Mutations in an antibody Fv modelled against a DUF4304 protein

The target was a DUF4304 domain-containing protein from Roseburia inulinivorans, and the sequence used may represent a single domain of it. The binding site lay mainly on helices, with a small contribution from a strand and a loop. All structures and binding effects were predicted from computer models of the interface, not measured.

Target sequence: MNNTEFKKIVQEITSKYGFMYCKKNYYYNSDKIIVVINLQKSNFDNSYYINYGFYVKDIHNDLQYPKNNECDITGRFLNETNKGIYQLDTMNAEELVVSLEKNILNSTTVSPIT

Starting Fv: VH: QVQLQESGPGLVKPSETLSLTCTVSGGSISRQFYDWGWIRQPPGKGLEWIGSIFNLKTTTYNPSLKSRVTISVDTSKNQFSLKMNSMTAADTAVYYCARLQSGPGLSPSGDSDYYKDYWGQGTLVTVSS VL: QSALTQPPSVSGAPGQRVAISCTGSSANPGSLIVTHWYQQLPRTAPKLLIYGFGRRASGVPDRFSGSQSGTSASLVITGLQPEDEADYFCQSLDIFSNVRVFGTGTKVTVL

Predicted starting complex, target first:
Amino acid sequence: MNNTEFKKIVQEITSKYGFMYCKKNYYYNSDKIIVVINLQKSNFDNSYYINYGFYVKDIHNDLQYPKNNECDITGRFLNETNKGIYQLDTMNAEELVVSLEKNILNSTTVSPIT
Amino acid sequence: QVQLQESGPGLVKPSETLSLTCTVSGGSISRQFYDWGWIRQPPGKGLEWIGSIFNLKTTTYNPSLKSRVTISVDTSKNQFSLKMNSMTAADTAVYYCARLQSGPGLSPSGDSDYYKDYWGQGTLVTVSS
Amino acid sequence: QSALTQPPSVSGAPGQRVAISCTGSSANPGSLIVTHWYQQLPRTAPKLLIYGFGRRASGVPDRFSGSQSGTSASLVITGLQPEDEADYFCQSLDIFSNVRVFGTGTKVTVL
């Protein structure tokens, strides 16, 4: 798949699960945490890293749009083979959607903090 | 475990509004990313999805019914409801409420209940005319 | 009126293989469709068999399998058992729009 298809699928799936795109990141804002998703494109090949962060509201002063480095817990989404990289040349839309849904559900329903 | 139960009138006059309620027990409808839906089945015929509410926020309706259907939620009672206007004899059916599987997903941490569907037993609604 | 097309009935002897087709899903450009399969025993609510891209629901025997290609889907029952006599419905789900469409239903008869 190409960059346009990849970004479209990410936008559609994050939107379905209550994320809002703002300041070049995707934000899921709940009562106790903010989940941050950041797309990082490789400079050398047709790959992306999908970086996430958890921002715990109870221990901070109301930052609305935390960057990943301002989050309390950070990591990367894992693809279907448990690798932290999304290689667009070898991936189809089905594989991406399954991976996104799994990682998003993990980060919003069974968060390490909640 | 999660159980769903439909309640409402079994008989509706033509042109009137059907109002059904689904009561959820053994689990919370406020748990995120569930799709709570209404499905009907005319006697001896197939299933028809009426509409559903995803994540208690996004309501989607069958395009052929959209003009006369409203789905709503009452989180304080752990219930969701169907209103269908302008009932006709063609609307006579068994009406089910359900928690529907909403995507291709895997269990996010081995939570097998997350991907289970749950259905009420169904309630027959007859439109007398 | 946009029900998916299924054969009205299929039949087989115990131990045989039967297949149920589901056609007519209409994906808008840029949508992504998954096909669910439901079993309905007489006078009971439907039960999920297959969801997503062919995943088996909990407690469903592995003789049930689903596959999907383009606008077509198929449910296959191998080793047909008397208890498999039921109505079977496909359902398309547009993952992006959340719109669902049931198929017309197939009665499986075990001879």
């Amino acid at each position: 798949m190409n960059n346009t298809e990849f970004k479209k699928i990410v936008q559609e799936i994050t939107s379905k699960y209550g994320f809002m795109y703002c300041k070049k990141n995707y934000y899921y804002n709940s009562d106790k945490i903010i989940v941050v998703i950041n797309l990082q494109k490789s400079n050398f090949d047709n790959s992306y890293y999908i970086n996430y962060g958890f921002y715990v509201k109870d221990i901070h002063n109301d930052l609305q749009y935390p960057k990943n480095n301002e989050c309390d817990i950070t990591g990367r989404f894992l693809n279907e083979t448990n690798k932290g990289i999304y290689q667009l040349d070898t991936m189809n839309a089905e594989e991406l959607v399954v991976s996104l849904e799994k990682n998003i559900l993990n980060s919003t329903t069974v968060s390490p903090i909640t | 475990q999660v159980q769903l139960q439909e309640s409402g009138p079994g008989l509706v006059k033509p042109s009137e509004t059907l109002s059904l309620t689904c009561t959820v027990s053994g689990g919370s409808i406020s748990r995120q990313f569930y799709d709570w839906g209404w499905i009907r089945q005319p006697p001896g015929k197939g299933l028809e999805w009426i509409g559903s509410i995803f994540n208690l926020k996004t309501t989607t309706y069958n395009p052929s019914l959209k003009s006369r259907v409203t789905i709503s939620v009452d989180t304080s009672k752990n219930q969701f409801s169907l209103k269908m206007n302008s009932m006709t004899a063609a609307d006579t059916a068994v009406y089910y409420c359900a928690r529907l599987q909403s995507g291709p997903g895997l269990s996010p941490s081995g939570d097998s209940d997350y991907y289970k569907d749950y259905w009420g037993q169904g309630t027959l609604v007859t439109v007398s005319s | 009126q946009s029900a998916l097309t299924q054969p009205p009935s299929v039949s087989g002897a115990p131990g045989q293989r039967v297949a149920i087709s589901c056609t007519g899903s209409s994906a808008n450009p840029g949508s992504l469709i998954v096909t669910h399969w439901y079993q309905q025993l007489p006078r009971t609510a439907p039960k999920l068999l297959i969801y997503g891209f062919g995943r088996r629901a909990s407690g469903v025997p592995d003789r049930f399998s689903g596959s999907q290609s383009g606008t077509s889907a198929s449910l296959v029952i191998t080793g047909l058992q008397p208890e498999d006599e039921a109505d079977y419905f496909c359902q398309s789900l547009d993952i992006f729009s959340n719109v669902r469409v049931f198929g017309t239903g197939t009665k499986v008869t075990v001879l």

Binder residues carry the prefix H: for the heavy chain or L: for the light chain and are numbered sequentially along each, while unprefixed residues belong to the target. Each trial was made from, and compared with, the working design, meaning the best design up to that point.

Trial 1 made L:I95→L in CDR-L3, where the isoleucine lay against K16 and hydrogen-bonded to it through the backbone. The mutation was predicted to be helpful and entered the working design. The leucine only grazed K16 and V97, and H:P108 lost its contact with N106, so the contacts did not explain the gain. Moving the side-chain branch away from the backbone may have eased the loop's conformation.

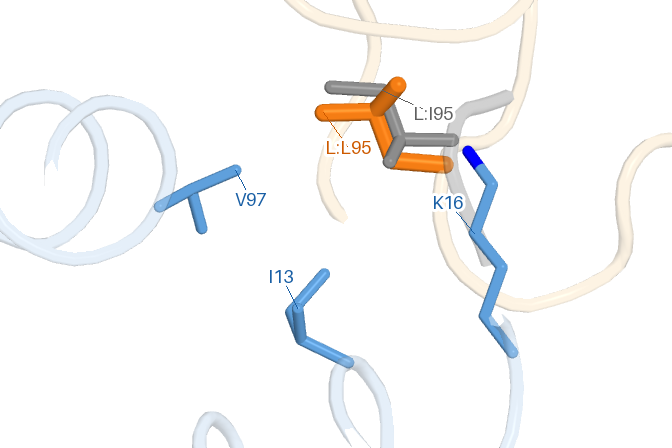
L:I95→L with target I13, K16 and V97, showing the old side chain in gray, the new one in orange and target residues in blue. In every panel, a dashed line is a polar contact in that particular model; some don't hold up in repeat predictions, and the text doesn't count them.

Trial 2 introduced L:N28→D at a CDR-L1 position with no consistent target contact. This was expected to hurt badly and was dropped. The variant could not be placed reliably on the target. With no direct contact to lose, one possibility was that the new negative charge disturbed the loop itself.

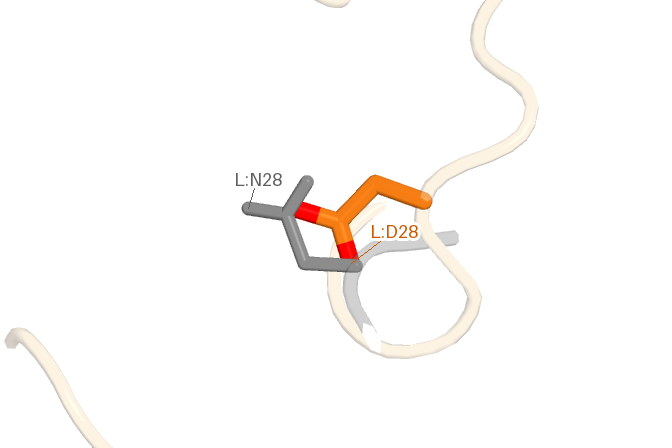
L:N28→D overlaid on the earlier pose, with no target residue near enough to draw.

Trial 3 made the same exchange in CDR-L3, L:N98→D, where the asparagine brushed K16. The prediction was strongly harmful, and the asparagine stayed. No dependable binding mode emerged. Although aspartate might have paired with the lysine, it cannot donate hydrogen bonds as the amide does, and the nearby E12 may have disfavored another acid.

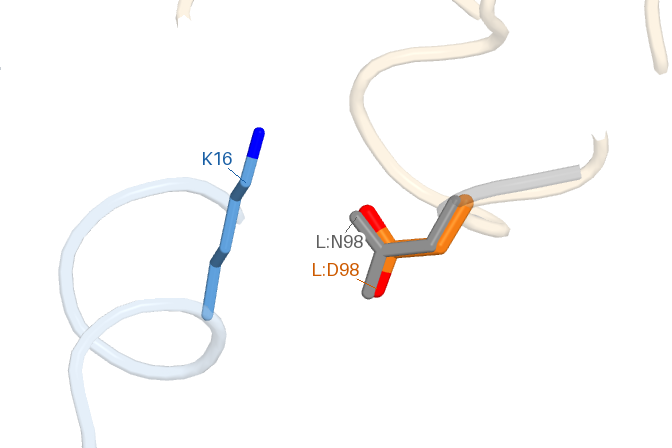
L:N98→D superimposed on the earlier pose, beside target K16.

In trial 4, H:F33→L replaced a CDR-H1 ring that nestled among Y17, Y28, L105, T108 and T109. Leucine was predicted to be very harmful and was rejected. The position of the Fv became uncertain. Leucine is hydrophobic too, but it was probably too small, and lacked the flat face needed, to fill this tyrosine-lined patch.

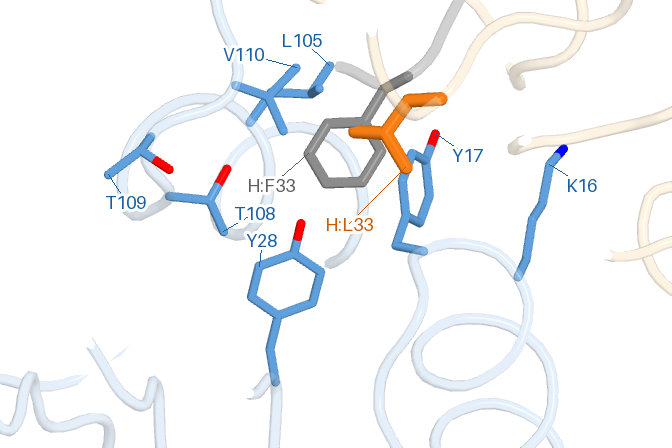
H:F33→L with target K16, Y17, Y28, L105, T108, T109 and V110.

Trial 5 tested L:G30→R in CDR-L1, where the glycine made glancing contact with K8. The mutation was expected to hurt and was not kept. The model settled on no trustworthy arrangement. Arginine would have put bulk and positive charge near a lysine, and the loop may also have needed glycine's backbone freedom.

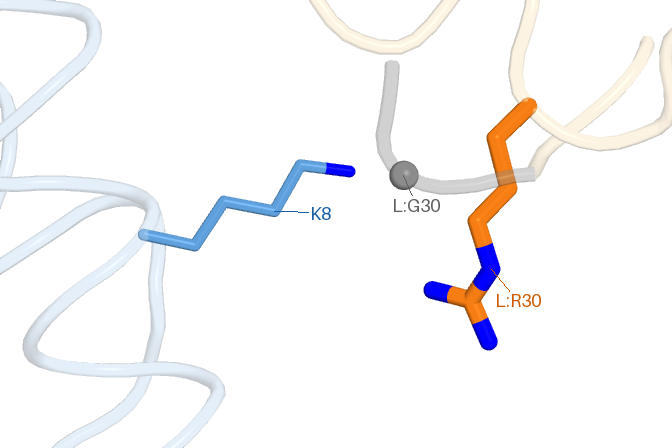
L:G30→R laid over the earlier pose, next to target K8.

Trial 6 combined H:Q32→R with the reversion L:L95→I. The CDR-H1 glutamine had hydrogen-bonded to Y28, while the leucine lightly touched K16 and V97. Together they were predicted to be harmful, and both were discarded. The complex was too uncertain to assign new contacts. Because the reversion undid an earlier gain, the loss could not be attributed to the arginine.

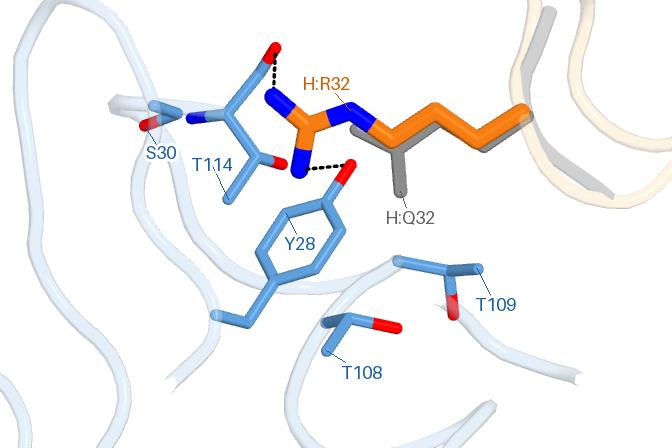
H:Q32→R with target Y28, S30, T108, T109 and T114.

Trial 7 paired H:S102→G in CDR-H3 with L:L32→Y in CDR-L1. The serine's backbone had hydrogen-bonded to K16, and the leucine rested on A93 and V97. The pair was expected to hurt severely and was set aside. It gave no reliable docked structure. Glycine may have loosened its loop, or tyrosine may have crowded the small aliphatic patch, but the effects were not separated.

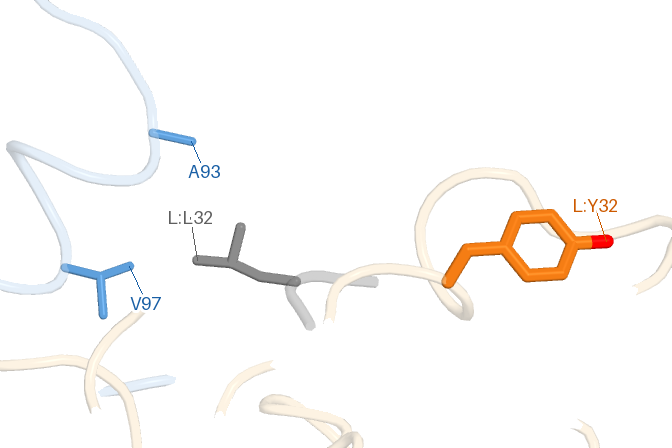
L:L32→Y overlaid on the earlier pose, with target A93 and V97.

Trial 8 added a hydroxyl in CDR-H2 through H:F54→Y, on a ring that lay against K16 and Y17. Even this small change was predicted to be harmful, so phenylalanine remained. The variant's placement was unresolved. The hydroxyl may have lacked either room or a hydrogen-bonding partner.

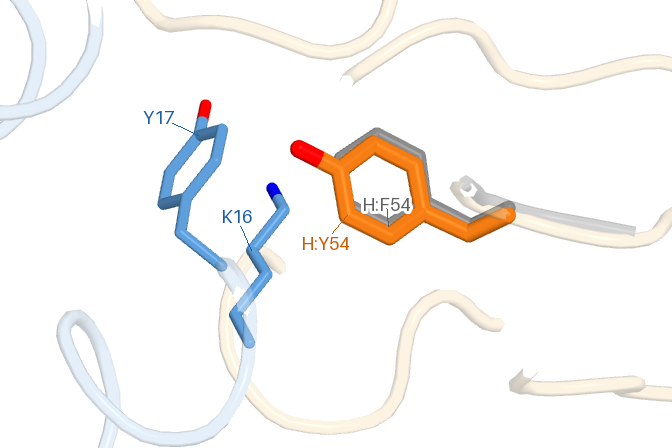
H:F54→Y superimposed on the earlier pose, with target K16 and Y17.

In trial 9, H:P104→I replaced a CDR-H3 proline seated against V97, V98 and E101. A large harmful effect was predicted, and the mutation was abandoned. No convincing complex was obtained. The neighboring valines might seem to invite a larger hydrophobic group, but a bulky, β-branched residue probably fitted poorly so close to the helix.

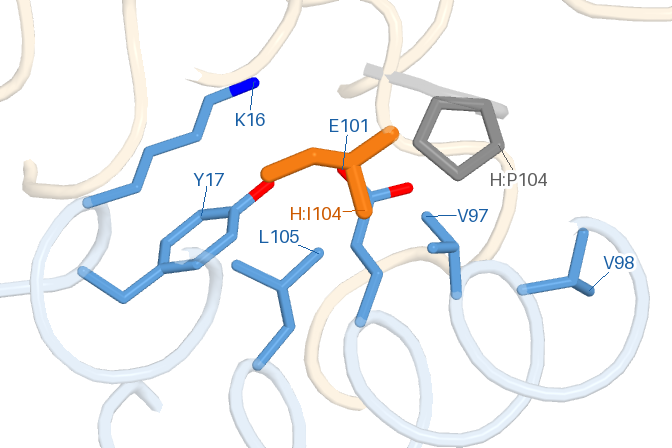
H:P104→I laid over the earlier pose, with target K16, Y17, V97, V98, E101 and L105.

Trial 10 joined H:F33→L to H:S109→R. The phenylalanine occupied the patch around Y17, Y28 and L105, whereas the CDR-H3 serine had no lasting target contact. The combination was expected to hurt and was not adopted. Again the binding mode was uncertain, consistent with a need for the ring. The penalty was milder than for H:F33→L alone, but two unreliable models were weak evidence that arginine compensated.

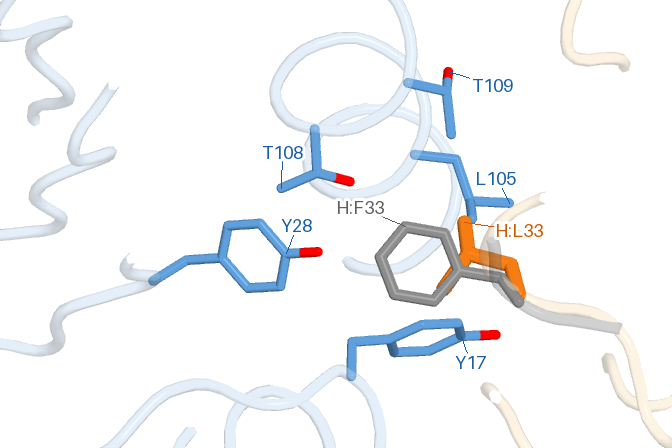
H:F33→L overlaid on the earlier pose, with target Y17, Y28, L105, T108 and T109.

Trial 11 made L:P29→R in CDR-L1, where the proline skimmed K8. This was predicted to be harmless but of no benefit, leaving the working design unchanged. The arginine formed no stable contact with the target, suggesting that this position, unlike its immediate neighbors, mattered little.

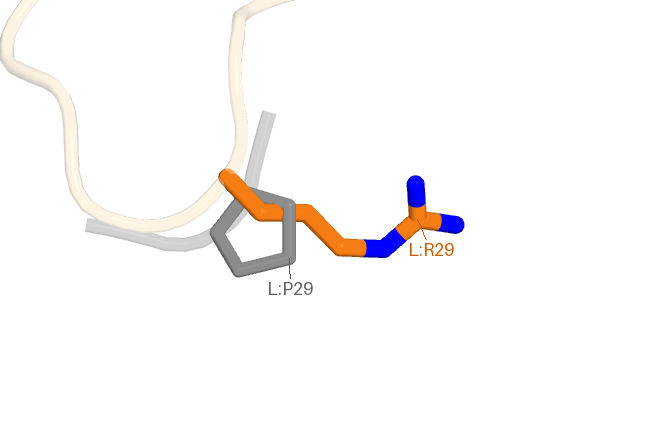
L:P29→R, with no target residue close enough to appear.

Trial 12 combined H:K57→R and H:P104→A. The CDR-H2 lysine had no regular target contact, and the proline sat against V97, V98 and E101. The pair was expected to help greatly, and both mutations were carried forward. H:R57 stayed clear of the target, while the backbone of H:A104 hydrogen-bonded to E101. Elsewhere, H:L106 came to rest on Y17 and L:N98 gained a hydrogen bond to K16. Alanine has the backbone NH that proline lacks, and its small size may have let the loop settle closer. That made it the likelier contributor, although neither mutation was tested alone.

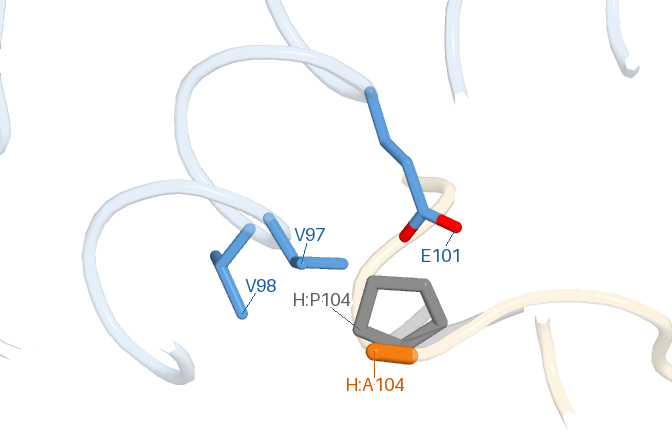
H:P104→A with target V97, V98 and E101.

Trial 13 made H:S102→A, at the CDR-H3 serine whose backbone bonded to K16. Alanine was predicted to be helpful and joined the working design. The backbone hydrogen bond persisted, so the contacts offered no explanation for the gain. The hydroxyl was evidently dispensable, and a methyl group may have suited the loop better.

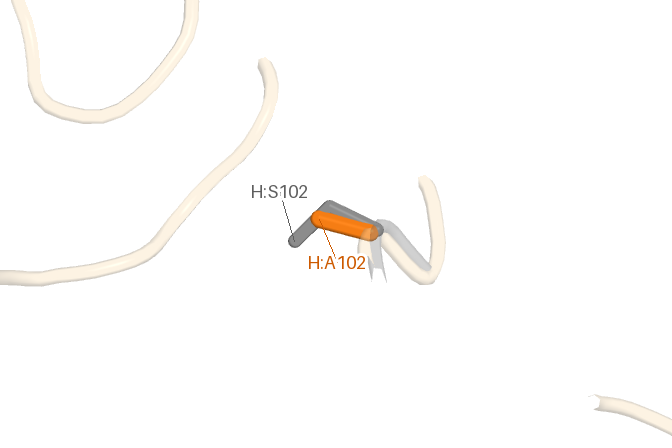
H:S102→A, with no target residue within drawing range.

Trial 14 tested H:A104→V, where the alanine engaged E101 through its backbone. The larger residue was expected to hurt, and alanine was retained. Valine preserved the hydrogen bond and added contact with V97 and V98, but H:F33 lost contact with I104, as did H:L106 with Y17. As with isoleucine, a branched side chain here probably displaced the loop, costing more elsewhere than it gained locally.

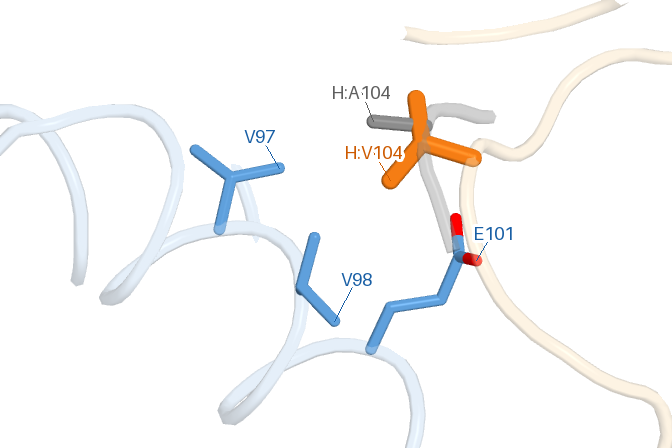
H:A104→V with target V97, V98 and E101.

The best design overall was that of trial 13, carrying H:K57→R, H:S102→A, H:P104→A and L:I95→L. It was predicted to bind far better than the starting Fv, and its interface was modelled with confidence.

Final Fv: VH: QVQLQESGPGLVKPSETLSLTCTVSGGSISRQFYDWGWIRQPPGKGLEWIGSIFNLRTTTYNPSLKSRVTISVDTSKNQFSLKMNSMTAADTAVYYCARLQAGAGLSPSGDSDYYKDYWGQGTLVTVSS VL: QSALTQPPSVSGAPGQRVAISCTGSSANPGSLIVTHWYQQLPRTAPKLLIYGFGRRASGVPDRFSGSQSGTSASLVITGLQPEDEADYFCQSLDLFSNVRVFGTGTKVTVL

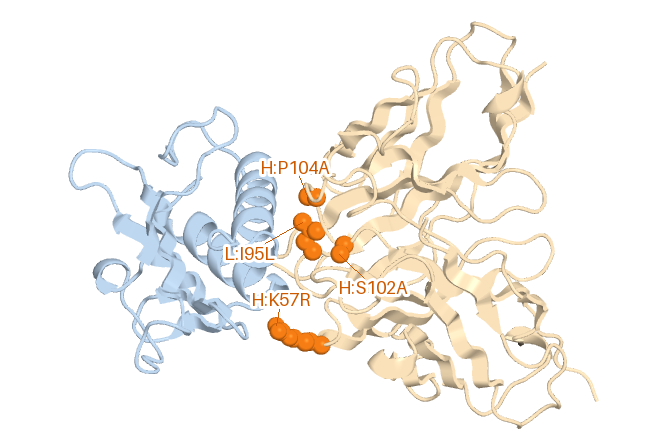
The whole final complex, with the target in pale blue, the binder in pale orange and side chains that differ from the start as orange spheres.

For this target, the predictions favored phenylalanine at H:33, against Y17, Y28, I104, L105 and T108, and at H:54, against K16 and Y17. Further packing came from H:L106 on Y17 and E101, H:Y115 on L105, L:L32 on A93 and V97, L:F53 on E94 and V98, and L:F96 on E12 and I13, though none of these was varied alone. Polar recognition relied largely on backbone hydrogen bonds: H:A104 and H:G105 to E101, H:A102 and L:L95 to K16, and L:G30 to K8. The amides of L:N98 and H:Q32 bonded to K16 and Y28, respectively. The preferred side chains were small ones at H:102, H:104 and L:30, leucine over isoleucine at L:95, and neutral asparagine at L:28 and L:98. The predictions argued against β-branched residues at H:104, leucine at H:33, a hydroxyl on H:F54, aspartate at L:28 or L:98, and arginine at L:30.